A helical minibinder against an Inovirus Gp2 family protein

The target is an Inovirus Gp2 family protein from Enterobacterales, or possibly one domain of it: MDFPWPWNRKYTMNWFLLSLLNHHLDQLLERYSRLQPLRLDVFYQNDTWRYNHHGWNETEREVRQLTEHLMSESNIVGHFWVLECTSRHKCHAHIVMYLDGHHNQATFPVAEQAGTAWQKITQGEGYHNRCDRKKCYEADITRPVNYDDAAAIDNLRYIISYLAKEKSKHGQTYYGASEVPPASGLGRPRGLR

The starting design is an 81-residue minibinder: GDEEVRRRIEEIKRRADEVIGELFEYPDEYAEEFERSYRELARRYDRVSDRGLRRHLKAMMAFLRFLHRYARRAARARRRD

Predicted structure:
């Protein structure tokens, strides 16, 4: 299958999610001339009540609280998340956030804000992992993406395709994505690109 | 109701996953199937009350439109051979 988008061929893809991820990114790139992506995972700490008792629906509720909070606070202009479940981590979320590339010089404070919010929402039972600073990833997500840079956009599509992998979803399709508002409080820092 | 729409969305997604690897072999037939599924969901859109389900239904319609275009491209490529 030759989709018009690159994707990590190591994994079998959920084609619906892959399509949504890419169309959502396209909408953001129509509105913002430069995006700074940030990959984050959120989990429940082993042996806490949430780790042992939160299934798909409860985890979805708390992840939606997190993403709604983050959209209200900061330079985050978009997000996409999926849930997965494994024996080691139980229910957890993979998240990509997009920052306005002209306003944000560093992703670390935003990742820490997300981690702090997750801990608060989960009453101390949650933790986060920053995915954008580990050398074990196959591609560099720290690179900002200009709307007209086809190579950078293809690299980002490859990286975010991880969220669309079938593995660990158990036939479930739990996901969410921000809507791209035409005139948000975050503004349009650049022209209509 | 809304529960039936959820079931249909999942059936349509499962069907798409089953056939996506063979779009080249029967592209006209699959293009027609994706168009029919798109139209079915479009007819139900205004009757769905849950906002989350309406967004999910709209996302599935976008996916089916993409698959329809892809199947049509495959059909045209085949006829050139």
């Amino acid at each position: 299958m030759d989709f018009p988008w690159p994707w990590n061929r190591k994994y079998t893809m959920n084609w619906f999610l892959l399509s949504l991820l890419n169309h959502h990114l396209d909408q953001l790139l129509e509105r913002y001339s430069r995006l700074q992506p940030l990959r984050l995972d959120v989990f429940y700490q082993n042996d806490t009540w949430r780790y042992n008792h939160h299934g798909w629906n409860e985890t979805e509720r708390e992840v939606r609280q997190l993403t709604e909070h983050l959209m209200s606070e900061s330079n985050i202009v978009g997000h996409f998340w999926v849930l997965e479940c494994t024996s080691r981590h139980k229910c957890h979320a993979h998240i990509v956030m997009y920052l306005d590339g002209h306003h944000n010089q560093a992703t670390f404070p935003v990742a820490e804000q997300a981690g702090t919010a997750w801990q608060k929402i989960t009453q101390g039972e949650g933790y986060h992992n920053r995915c954008d600073r580990k050398k074990c990833y196959e591609a560099d997500i720290t690179r900002p993406v200009n709307y007209d840079d086809a190579a950078a956009i293809d690299n980002l599509r490859y990286i975010i395709s991880y969220l669309a992998k079938e593995k660990s979803k158990h036939g479930q399709t739990y996901y969410g994505a921000s809507e791209v508002p035409p005139a948000s409080g975050l503004g349009r820092p650049r022209g209509l690109r | 109701g809304d529960e039936e729409v959820r079931r249909r969305i999942e059936e349509i997604k499962r069907r798409a996953d089953e056939v996506i690897g063979e779009l080249f072999e029967y592209p006209d037939e699959y293009a027609e199937e994706f168009e029919r599924s798109y139209r079915e969901l479009a007819r139900r859109y205004d009757r769905v009350s849950d906002r989350g389900l309406r967004r999910h239904l709209k996302a599935m319609m976008a996916f089916l439109r993409f698959l329809h275009r892809y199947a049509r491209r495959a059909a045209r490529a085949r006829r050139r051979d």

All structures and binding effects described here come from computation, not from measurement.

The binder has three helices and meets the target mainly through the third. There, His56, Ala59, Met60 and Phe63 gather around the target's Phe16, and His56 hydrogen-bonds to target Tyr175. Farther along, Phe66 and Tyr70 lie against the target's N-terminal segment, as does Ile20 of the first helix. The binder's Asp17 and Arg55 sit near like charges, target Glu166 and Arg64 respectively. Below, residues belong to the binder unless assigned to the target, and each variant is compared with the working design, the best one so far.

1. With isoleucine in place of Ala16, in the first helix, predicted affinity is higher. Neither side chain makes steady contact with the target, so the interface offers no direct explanation. The larger hydrophobic group may improve packing within the binder. Ile16 enters the working design.

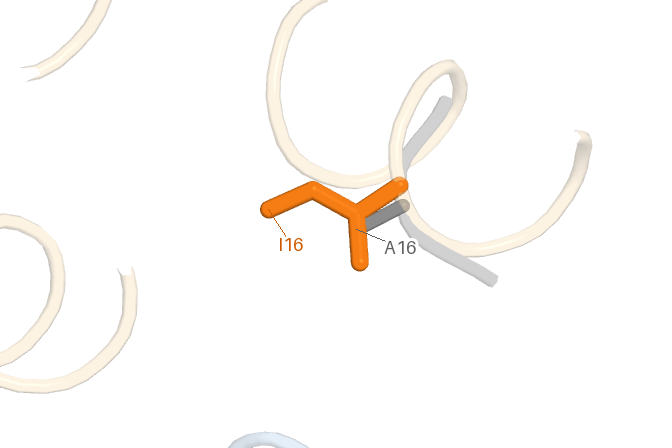
Isoleucine (orange) in place of Ala16 (gray), with no target residue, blue in other close-ups, near enough to be drawn. The close-ups each come from a single predicted structure, whose polar contacts are dashed; the text follows the consensus of the predictions, so the two can differ.

2. Asparagine in place of His56, alanine in place of Phe63 and serine in place of Phe66 together give much lower predicted affinity. The binder adopts a different pose. Asn56 keeps the hydrogen bond to target Tyr175 but not the packing, Ala63 reaches only target Phe16, and Ser66 merely grazes a surface where phenylalanine rests against target Phe3, Pro4, Trp5 and His23. Lost ring surface is a likely cause, though no single replacement can be blamed.

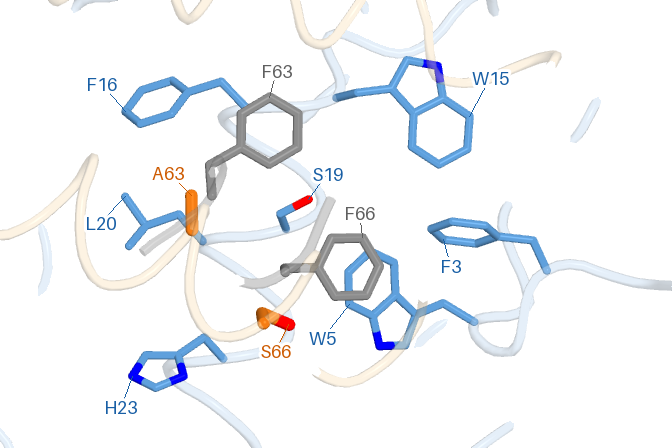
Serine in place of Phe66 and alanine in place of Phe63, with target residues including Phe3, Trp5, Trp15 and Phe16.

3. Tyrosine in place of Phe63 is expected to hurt greatly. The phenylalanine lies against target Trp15, Phe16 and Ser19, whereas the variant cannot be placed reliably on the target. The added hydroxyl may be hard to accommodate in this version of the binder, and Phe63 stays.

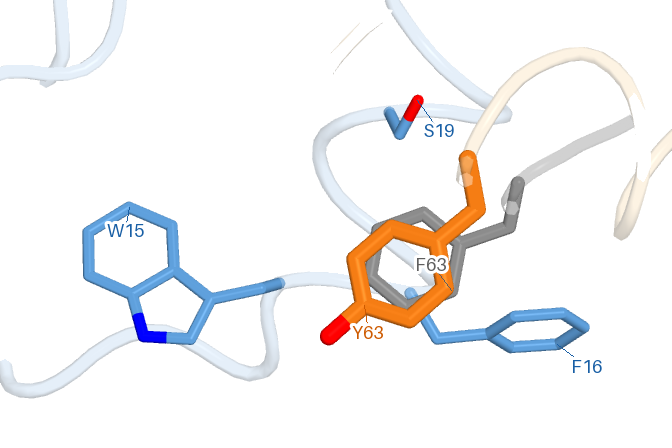
Tyrosine in place of Phe63, beside target Trp15, Phe16 and Ser19.

4. Leucine in place of Lys13, in the first helix, leaves predicted affinity essentially unchanged. In the working design the lysine only brushes target Asn14, Glu166 and Thr173, while leucine settles against target Phe16. This hydrophobic contact brings no evident net benefit, and the replacement is not kept.

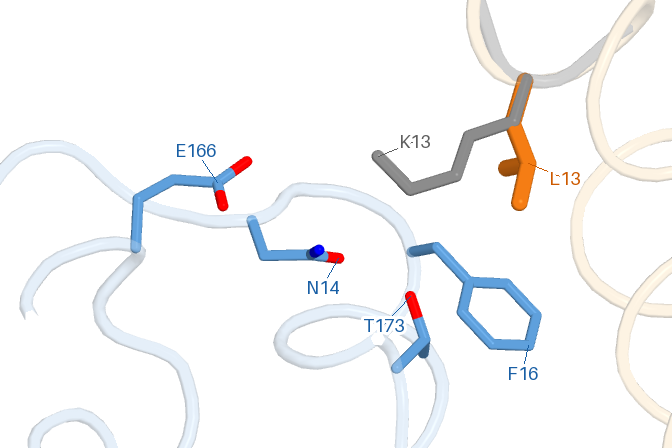
Leucine in place of Lys13, with target Asn14, Phe16, Glu166 and Thr173.

5. This variant combines leucine in place of Lys13, lysine in place of Asp17 and tyrosine in place of His56, and its predicted affinity is far lower. No dependable pose emerges, although Lys17 removes a like-charge pairing with target Glu166. Since Leu13 alone is neutral, suspicion falls on the other two. Tyrosine may be too large for the histidine's place against target Phe16 and Tyr175, but its effect is not isolated.

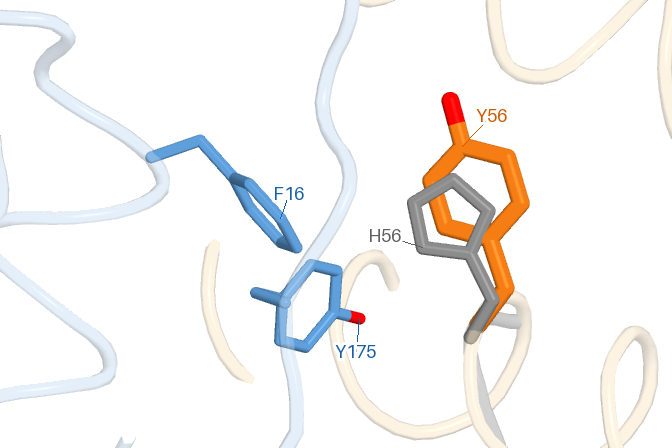
Tyrosine in place of His56, laid onto the earlier design's pose beside target Phe16 and Tyr175.

6. Glutamate in place of Arg55, phenylalanine in place of Ala59 and isoleucine in place of Tyr70 are together expected to hurt severely. The variant's position on the target is uncertain, so only the old contacts offer clues. Phenylalanine may crowd target Phe16 and Leu20, and isoleucine has no hydroxyl to offer the backbone of target Asp2, to which Tyr70 hydrogen-bonds. Any relief of repulsion from target Arg64 is apparently outweighed.

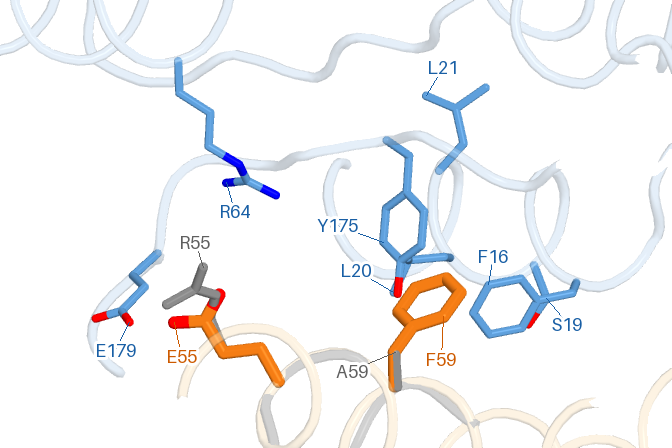
Phenylalanine in place of Ala59 and glutamate in place of Arg55, laid onto the earlier design's pose near target Phe16, Leu20, Arg64 and Glu179.

7. With lysine in place of Ala59, predicted affinity is much lower. Alanine's methyl group touches target Phe16 and Leu20, and the lysine variant finds no well-defined binding mode. A plausible reason is the cost of burying a charge among these nonpolar side chains. The working design still carries only the Ile16 replacement.

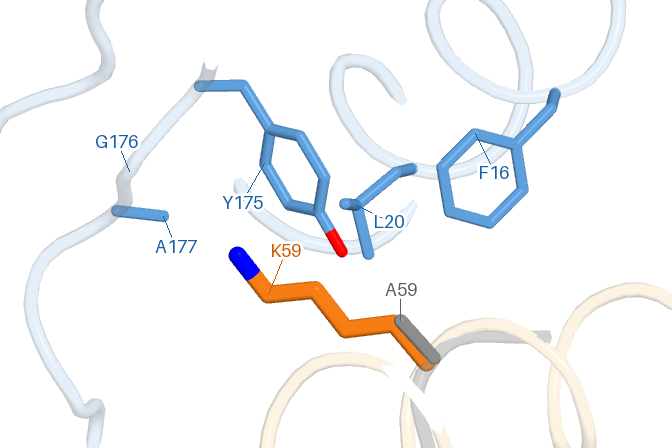
Lysine in place of Ala59, laid onto the earlier design's pose near target Phe16, Leu20 and Tyr175.

8. Histidine in place of Ala59 is expected to help. It preserves the contacts with target Phe16 and Leu20 and extends to target Tyr175, both resting against it and forming a hydrogen bond. The site thus has room for more than a methyl group, and seems to suit a compact polar ring that can remain uncharged. His59 is carried forward.

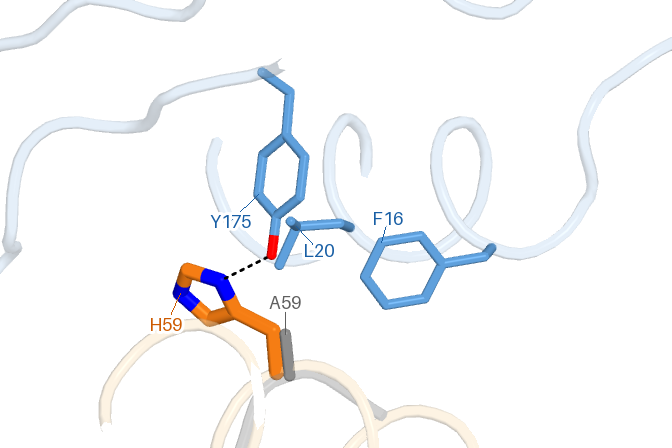
Histidine in place of Ala59, with target Phe16, Leu20 and Tyr175.

9. Tyrosine in place of Phe63, now alongside His59, again makes predicted affinity far lower. The binder shifts, the ring trades target Trp15 for target Leu20, and Ile20 loses its contact with target Phe3. Here the hydroxyl appears to be accommodated only by disturbing the surrounding fit. The working design is unchanged.

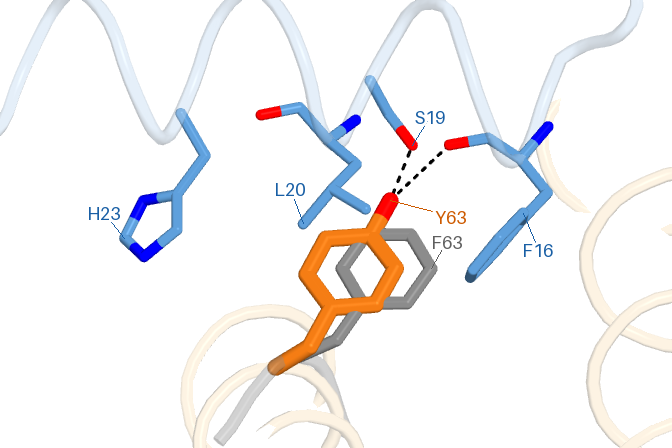
Tyrosine in place of Phe63, with the old binder laid onto the new pose beside target Phe16, Ser19, Leu20 and His23.

10. Alanine in place of Ile16 restores the starting residue, and predicted affinity is lower. Neither residue holds a steady contact with the target, but Leu67 on the third helix now parts from target Phe3. This is consistent with Ile16 supporting the interface indirectly, and it is retained.

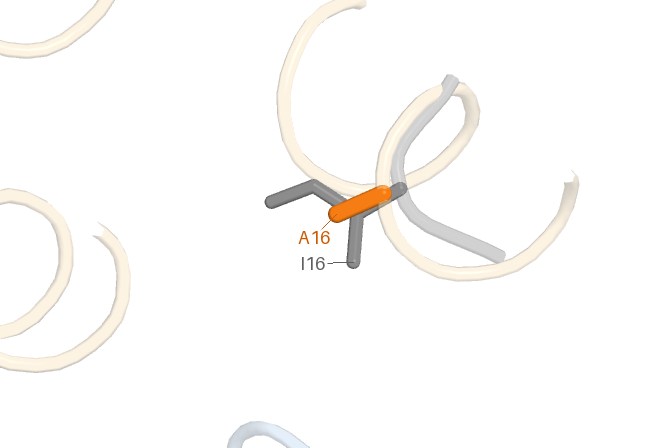
Alanine in place of Ile16, with no target residue near enough to be drawn.

11. Tyrosine in place of Leu67 is expected to hurt badly. Leucine sits against target Phe3, whereas tyrosine meets target Phe16 in a displaced pose. His56 and Met60 both lose target Phe16, and the hydrogen bond from His56 to target Tyr175 disappears. The larger ring probably cannot fit without moving the helix, and Leu67 stays.

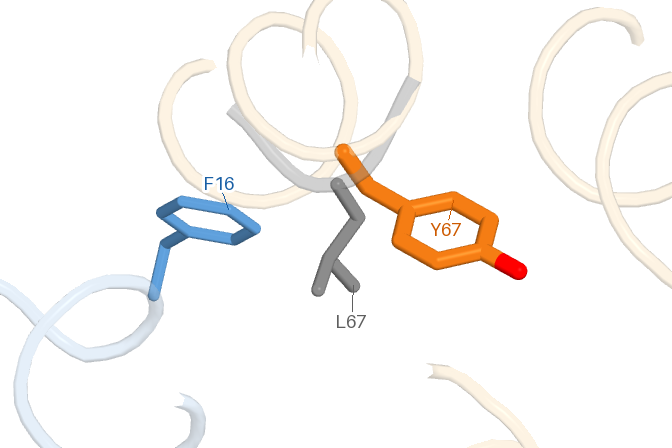
Tyrosine in place of Leu67, with the old binder laid onto the new pose beside target Phe16.

12. With glutamate in place of Phe24, tyrosine in place of Phe63 and valine in place of Leu64, predicted affinity is higher. Tyr63 now keeps phenylalanine's contacts with target Trp15, Phe16 and Ser19. Glu24 only skims target Met1 and Asp2, and Val64, like the former Phe24 and Leu64, has no steady target contact. The second helix gains contacts with the target's C-terminal loop: Glu35 meets target Leu192, while Tyr38 touches target Gly191 and hydrogen-bonds to the backbone of target Arg190. The replacements at 24 and 64 may let the helices settle so that tyrosine fits, but the credit cannot be divided. All three are carried forward.

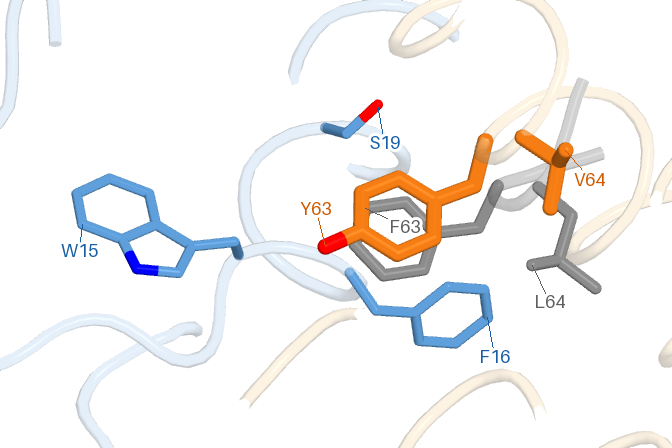
Tyrosine in place of Phe63 and valine in place of Leu64, with target Trp15, Phe16 and Ser19.

13. Valine in place of Arg65, in the third helix, gives sharply lower predicted affinity. Both side chains contact target Leu192, but the pose moves and Ile20 separates from target Phe3. The local contacts do not explain so large a loss, though valine's weaker preference for helices may contribute. Arg65 remains.

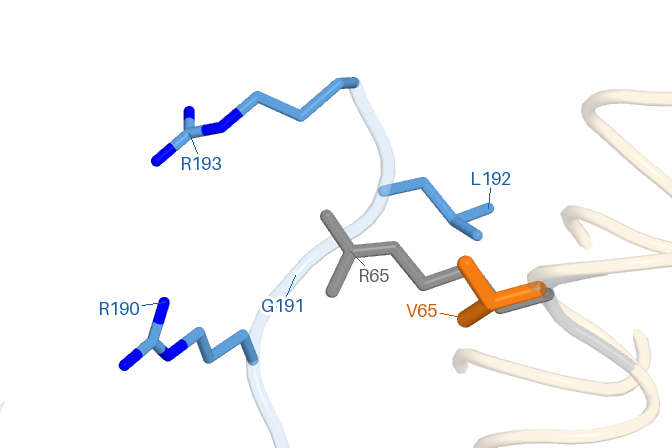
Valine in place of Arg65, beside target Arg190, Gly191, Leu192 and Arg193.

14. Isoleucine in place of His56 is expected to hurt. Histidine lies against target Phe16 and Tyr175 and hydrogen-bonds to the latter, whereas isoleucine makes only glancing contact with that tyrosine. Hydrophobicity alone seems a poor substitute for a flat ring with a hydrogen-bonding nitrogen, and His56 is kept.

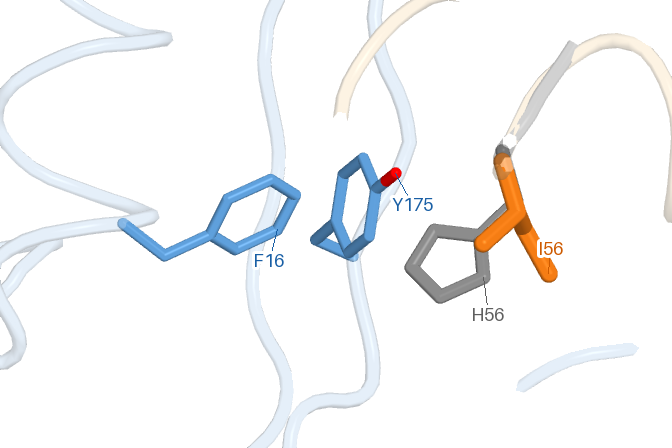
Isoleucine in place of His56, with target Phe16 and Tyr175.

15. Histidine in place of Lys58, isoleucine in place of Met60 and threonine in place of Arg65 together leave predicted affinity far lower. Ile60 still meets target Phe16, but His58 loses the lysine's salt bridge to target Glu179 and its contact with target Pro189, and Thr65 no longer holds target Leu192. Elsewhere, Tyr45 leaves target Pro189, and Ile20 and Leu67 leave target Phe3. New contacts from Leu23 and Tyr70 to target Met1 do not compensate. A looser hold on both ends of the target chain may explain the result, and none of these replacements is kept.

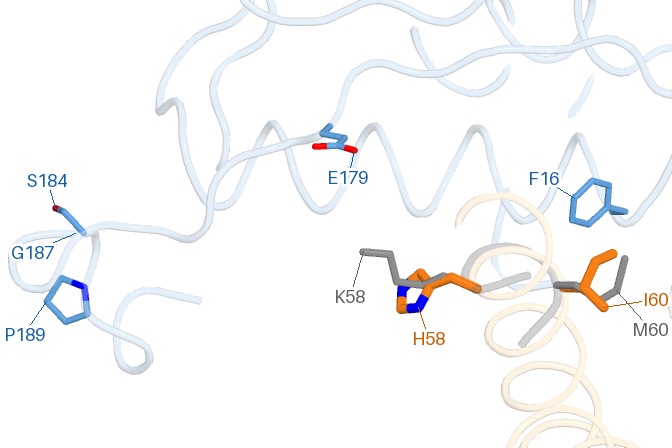
Histidine in place of Lys58 and isoleucine in place of Met60, with target residues including Phe16, Glu179 and Pro189.

The best design overall is variant 12, whose predicted affinity is far higher than that of the start and whose interface is modelled with confidence. It differs from the start by Ile16, Glu24, His59, Tyr63 and Val64.

Its sequence is: GDEEVRRRIEEIKRRIDEVIGELEEYPDEYAEEFERSYRELARRYDRVSDRGLRRHLKHMMAYVRFLHRYARRAARARRRD

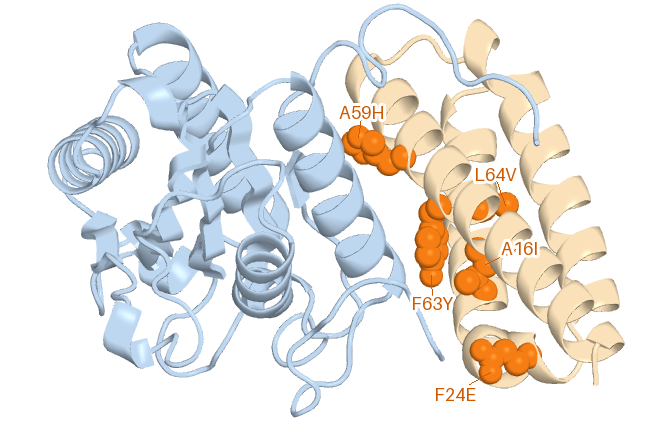
The whole final complex, with the target pale blue, the binder pale orange and side chains that differ from the start as orange spheres.

The predictions favor a binder whose third helix covers the target's Phe16 and its neighbours. Histidines at 56 and 59 combine ring packing with hydrogen bonds to target Tyr175, Met60 adds nonpolar surface, and an aromatic ring at 63 spans target Trp15, Phe16 and Ser19. Tyrosine is favored there only in the company of Glu24 and Val64.

On one flank, the target's N-terminal segment takes the hydrophobic and aromatic side chains of Ile20, Phe66, Leu67 and Tyr70. On the other, Arg55 and Lys58 form salt bridges with target Glu179, and Asp46 with target Arg188, while Tyr38, Tyr45 and long side chains such as Met61 and Arg65 line the target's loop from Pro189 to Leu192. Away from direct contact, isoleucine is preferred to alanine at 16.

The predictions disfavor isoleucine at 56, lysine at 59, valine at 65, tyrosine at 67 and tyrosine introduced alone at 63, as well as stripping several rings from the third helix at once. A new local contact appears to be worth little if it displaces the rest of the interface.